The target is the Sporulation initiation factor Spo0A C-terminal domain-containing protein from Bacillota.

Target sequence: MREKTIYEKIAEKYNTTPEEVRREMQIAIDAGFDNPDPAMQEEWKKMTLKGDRPTPEEVINYAVKKLKGN

Starting nanobody (VHH), numbered sequentially along the chain: QVQLQESGGGLVQPGSSLRLSCAASGFSFSEYNMHWVRQAPGKGPEWVSIISAHGGATNYATSVKGRFSISRDNPSKTLYLQMNSLRPEDSAVYYCARGKYPGGSGRGYLKGIDYRGQGTQVTVSS

Modelled complex:
Amino acid sequence: MREKTIYEKIAEKYNTTPEEVRREMQIAIDAGFDNPDPAMQEEWKKMTLKGDRPTPEEVINYAVKKLKGN
Amino acid sequence: QVQLQESGGGLVQPGSSLRLSCAASGFSFSEYNMHWVRQAPGKGPEWVSIISAHGGATNYATSVKGRFSISRDNPSKTLYLQMNSLRPEDSAVYYCARGKYPGGSGRGYLKGIDYRGQGTQVTVSS
Repeated sequence: MREKTIYEKIAEKYNTTPEEVRREMQIAIDAGFDNPDPAMQEEWKKMTLKGDRPTPEEVINYAVKKLKGN
Repeated sequence: QVQLQESGGGLVQPGSSLRLSCAASGFSFSEYNMHWVRQAPGKGPEWVSIISAHGGATNYATSVKGRFSISRDNPSKTLYLQMNSLRPEDSAVYYCARGKYPGGSGRGYLKGIDYRGQGTQVTVSS
């Protein structure tokens, strides 16, 4: 049995689907990303983005790397 | 007739806590992302926080992160903002706000909001 994704874990907790969790995560990310506050924008600059906007996967990966340190 | 009614504001000392409530009616509350926005006298609106429709995702402005907590209770159609360690610069009228649906992507952060309530005054004075 494979390990559940973070989307699946959250979806079970909130009685919804993994697809909806991912969509909801993108919405919350976008609210922060579109905020012009310089302090918030400096934190975004620390991330490696494939496109011009952060995806949930990129934010999760960044958070995991921060917890691990080097 | 979308209605959002905020309550729970007041005059408090620095370091105090307050819990704001927002009663929603006239729309399917559980289908919409919800926000808190605040506006101090002589300043433009400042986005404070978002919570996703199901409650699984949240985000906060840097100025309140770690001190404020957004939550919702979909059965009672109520949005909350727990405000801890209040500072004078938190003084503002606080508005409960509805995110656009289904295009509530958060694009344009304040522009991703289509309705807000009348607001509740929070005053933190030394």

All structures here, and all verdicts on whether a substitution strengthens, weakens or preserves binding, are computed rather than measured.

What does p.Gly104Ala do in the binder's CDR3 loop? The predicted effect is negative. Gly104 only grazes target Ile27, and with alanine the complex cannot be modelled confidently. So faint a contact does not explain the result, though the loop may need a backbone shape that glycine adopts easily. The starting design remains the running best.

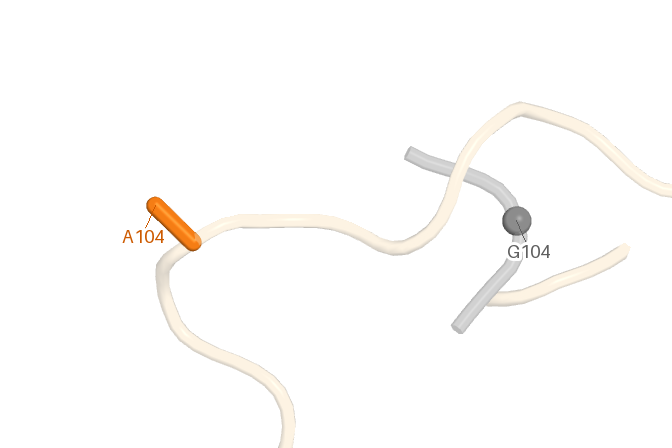
Close-up of p.Gly104Ala laid onto the earlier pose, with the old side chain gray and the new one orange; target residues, blue in close-ups, are too distant to be drawn. These views use one predicted model apiece and draw its polar contacts as dashes; the discussion ignores those that don't recur across predictions.

How does p.Gly55Tyr fare in CDR2? This step comes out negative in the prediction. Gly55 lies at the fringe of target Tyr14 and Glu24, while the variant has no reliable placement. A bulky ring may be hard to fit at this point in the loop.

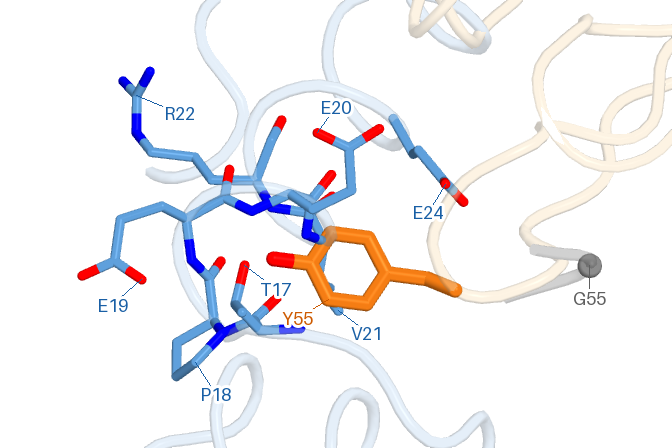
p.Gly55Tyr laid onto the earlier pose, near target residues including Glu20, Val21 and Glu24.

What follows from p.Tyr109Gln in CDR3? The effect on predicted binding is negative. Tyr109 rests against target Asp34, Asn35 and Pro36, where a helix gives way to a loop. The glutamine variant's position is uncertain, perhaps because a flexible amide cannot replace the broad face of a ring.

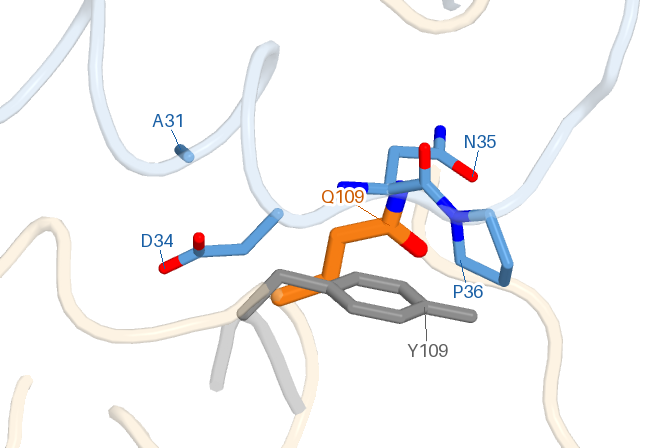
p.Tyr109Gln on the earlier pose, with target Ala31, Asp34, Asn35 and Pro36.

And p.Tyr109Phe, at the same position? Its predicted effect is also negative. Phenylalanine retains the ring that lay against target Asp34 to Pro36, yet no dependable binding mode emerges. Taken with glutamine, this suggests that both ring and hydroxyl matter, although the contacts show no hydrogen bond for that hydroxyl.

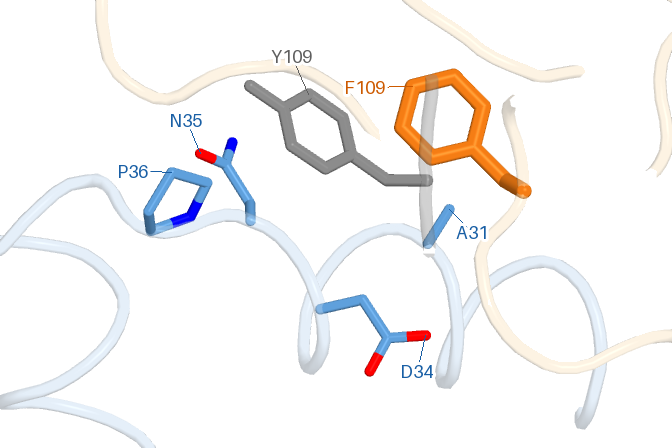
p.Tyr109Phe with target Ala31, Asp34, Asn35 and Pro36.

What happens with p.Thr58Tyr in CDR2? The prediction is negative. Thr58 only brushes target Ala28, and tyrosine leaves the docking unresolved. The contacts offer little explanation, but a large ring might disturb the binder's neighbouring Ala57 and Asn59, which both meet the target.

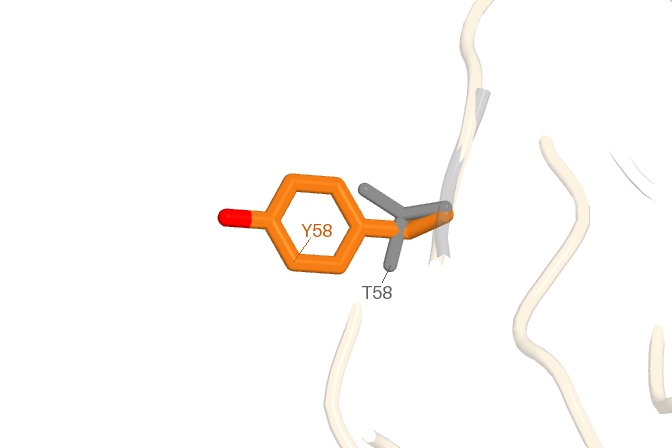
p.Thr58Tyr on the earlier pose, with no target residue close enough to draw.

How does CDR3 respond to p.Gly104Asn? The computed effect is negative. Glycine's marginal contact with target Ile27 gives way to a complex too uncertain to interpret. Since a small nonpolar side chain and a polar one both do worse, glycine's compactness or backbone freedom is probably what counts.

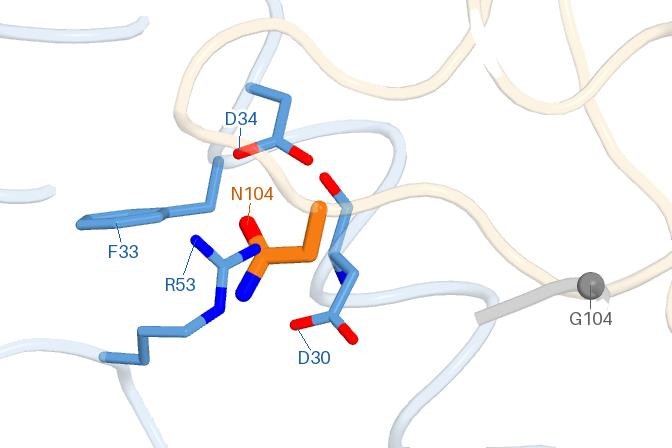
p.Gly104Asn on the earlier pose, with target Asp30, Phe33, Asp34 and Arg53.

What comes of p.Arg107Tyr, also in CDR3? This substitution has a negative predicted effect, so the starting design still stands. Binder Arg107 lies against target Arg53, bringing two positive charges together. Tyrosine removes that pairing but yields no trustworthy arrangement, so arginine's reach or charge may be worth more than any repulsion costs.

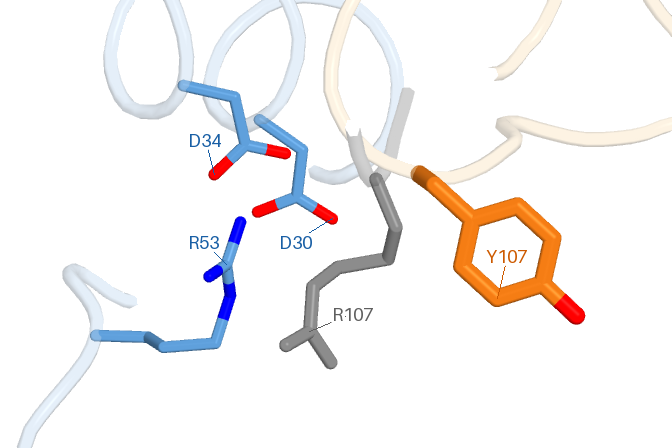
p.Arg107Tyr on the earlier pose, with target Asp30, Asp34 and Arg53.

What does p.Ser52Thr do in CDR2? The predicted effect is strongly positive, and this variant becomes the running best. Threonine keeps serine's hydrogen bond and close contact with target Glu24 and, with its extra methyl group, also reaches target Ile27.

Elsewhere, binder Gly55 and Gly56 gain backbone hydrogen bonds to target Tyr14 and Glu24, respectively, and binder Arg107 settles against target Asp30. The branched side chain plausibly fills a small gap and steadies CDR2 against the target helix.

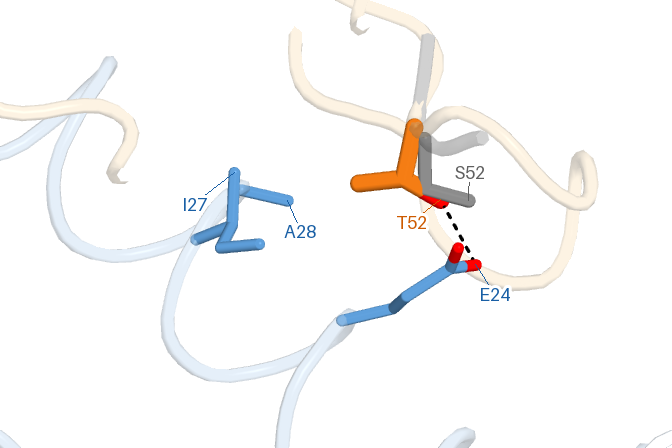
p.Ser52Thr with target Glu24, Ile27 and Ala28.

From this new running best, what does p.Thr52Val bring? A large negative effect is predicted. Valine has nearly threonine's shape but lacks the hydroxyl for hydrogen bonding to target Glu24, and the binder can no longer be placed with confidence. Read together, serine, threonine and valine suggest that the hydroxyl anchors this position and the methyl improves the fit.

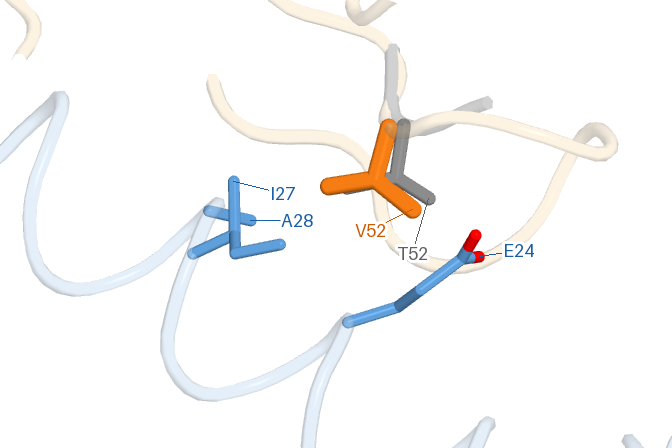
p.Thr52Val on the earlier pose, with target Glu24, Ile27 and Ala28.

How does p.Asn33Ser fare in CDR1? The predicted effect is about neutral, and the substitution is not carried forward. Asn33 skims target Ile27, while the shorter serine makes no consistent contact. That light touch apparently contributes little.

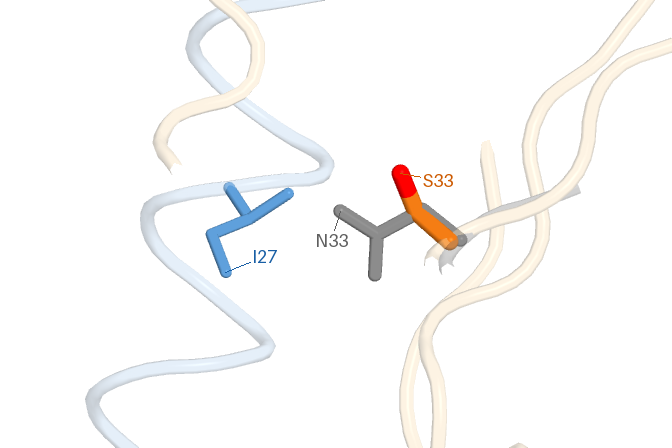
p.Asn33Ser with target Ile27.

What is the result of p.Ile50Met in CDR2? It is negative for predicted binding. Both side chains cover target Ala28 and Ala31, but with methionine the binder's framework Trp47 loses contact with target Gly32. These small target residues offer a shallow surface, which compact, branched isoleucine may suit better than a long, flexible chain.

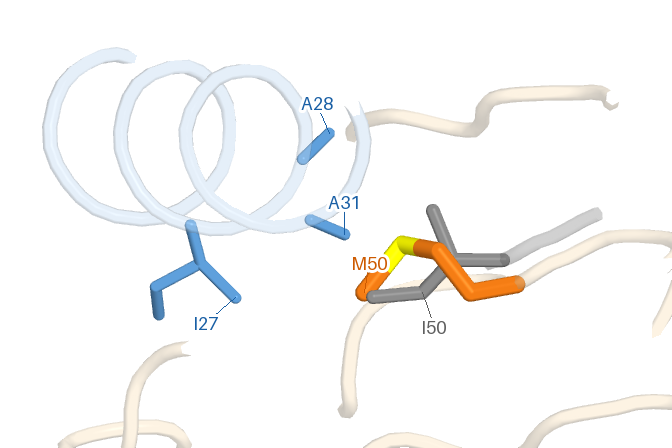
p.Ile50Met with target Ile27, Ala28 and Ala31.

What happens to CDR3 with p.Gly106Ile? The prediction is strongly negative. Gly106 sits just within reach of target Ile27, Asp30, Ala31 and Asp34, and isoleucine gives no convincing model of the complex. The loop probably runs too close to the helix to admit a branched side chain.

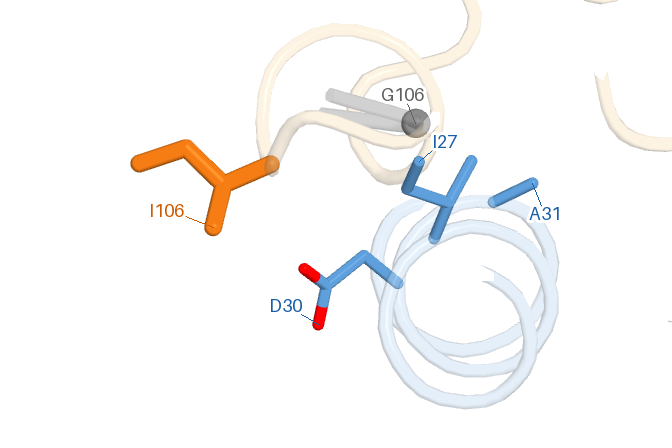
p.Gly106Ile on the earlier pose, with target Ile27, Asp30 and Ala31.

What about p.Asn33Gln in CDR1? Predicted binding is essentially unchanged, and the running best keeps Asn33. The longer amide grazes target Ile27 much as asparagine does. As with serine, the position appears peripheral.

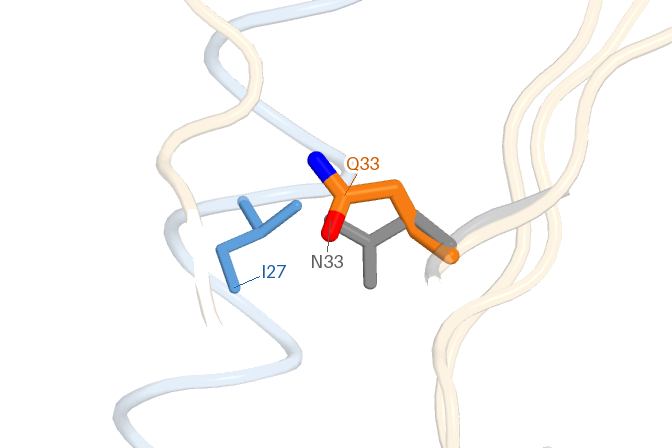
p.Asn33Gln with target Ile27.

How does p.Arg107Gly in CDR3 compare? This step has a negative computed effect. In the running best, Arg107 lies along target Asp30 and Arg53, whereas glycine merely brushes target Asp34. Binder Gly56 also loses its backbone hydrogen bond to target Glu24. With tyrosine also disfavored, a long, positive side chain seems useful near this acidic patch, despite the target's arginine.

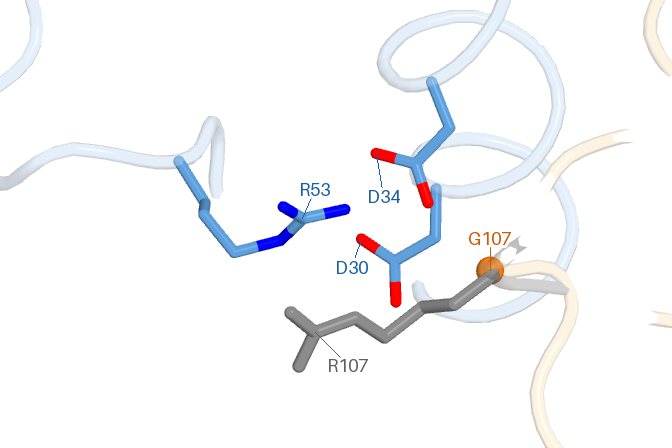
p.Arg107Gly with target Asp30, Asp34 and Arg53.

What does p.His54Gln do in CDR2? Its predicted effect is large and negative. His54 nestles against target Glu20 and Glu24, hydrogen bonding to the latter through both backbone and side chain. Glutamine can also donate hydrogen bonds, yet the variant finds no clear pose, which suggests that the geometry of histidine's ring matters.

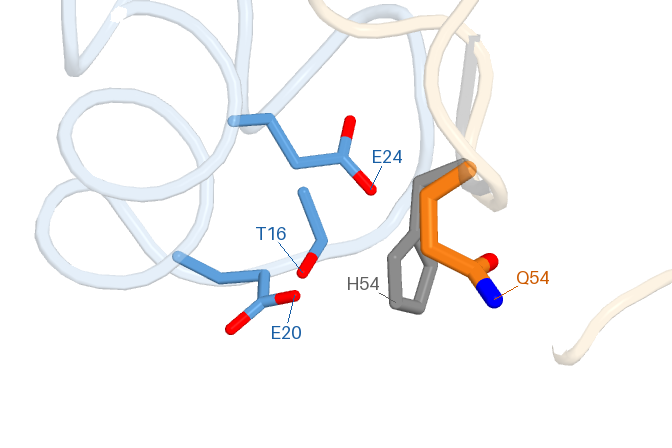
p.His54Gln on the earlier pose, with target Thr16, Glu20 and Glu24.

And what of p.His54Tyr? The prediction is again strongly negative, with no reliable complex to inspect. Tyrosine supplies a ring, but a larger one with its hydrogen bond donor farther out. Histidine's fit against target Glu20 and Glu24 probably depends on size and donor position together.

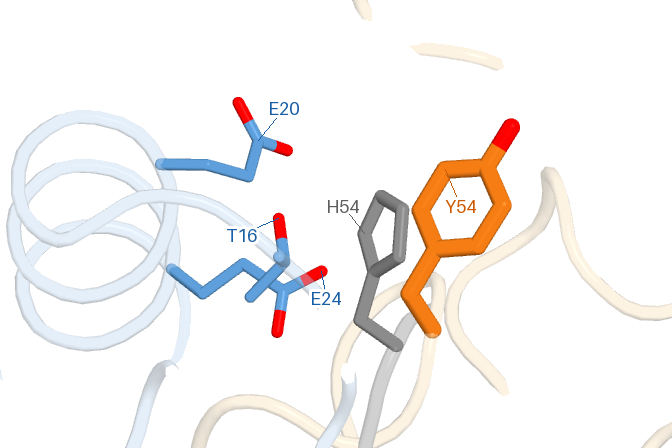
p.His54Tyr on the earlier pose, with target Thr16, Glu20 and Glu24.

What follows from p.Gly56Ile in CDR2? The predicted effect is positive, and the substitution joins the running best. Glycine's backbone hydrogen bond to target Glu24 is no longer seen, but isoleucine fits against target Tyr14, Val21 and Glu24. Covering this partly nonpolar patch likely outweighs the lost bond.

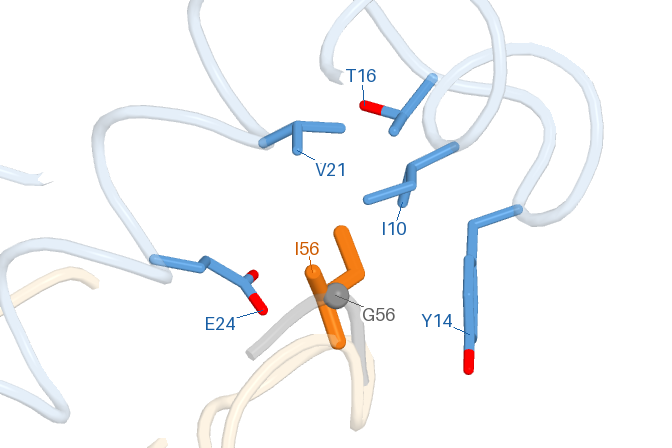
p.Gly56Ile with target Ile10, Tyr14, Thr16, Val21 and Glu24.

The best design overall is p.Ser52Thr + p.Gly56Ile, whose predicted binding ranks far above that of the start.

Its sequence: QVQLQESGGGLVQPGSSLRLSCAASGFSFSEYNMHWVRQAPGKGPEWVSIITAHGIATNYATSVKGRFSISRDNPSKTLYLQMNSLRPEDSAVYYCARGKYPGGSGRGYLKGIDYRGQGTQVTVSS

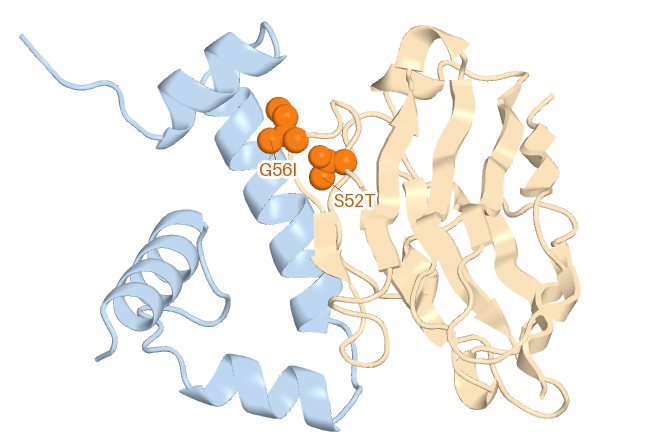
The whole final complex, with the target pale blue, the binder pale orange, and the side chains of binder Thr52 and Ile56 as orange spheres.

Against this target, the predictions favor a CDR2 built around target Glu24. It needs a small, branched, hydroxyl-bearing residue at binder position 52, histidine at 54, and a nonpolar side chain such as isoleucine at 56 to cover target Tyr14 and Val21. Binder Ile50 and Trp47 cover the shallow surface of target Ala28, Ala31 and Gly32, while binder Asn59 hydrogen bonds to the backbone of target Ala28.

In CDR3, they favor Arg107, which forms a salt bridge with target Asp30 in the final model, and Tyr109 against target Asp34 to Pro36. Binder Gly103 and Gly108 add backbone hydrogen bonds to target Arg23 and Asp34, respectively.

Binder position 33 tolerates the polar alternatives tried. Elsewhere in the binder, the predictions argue against removing the hydroxyl at 52, replacing His54, Arg107 or Tyr109, putting methionine at 50, or adding bulk at 55, 58, 104 or 106.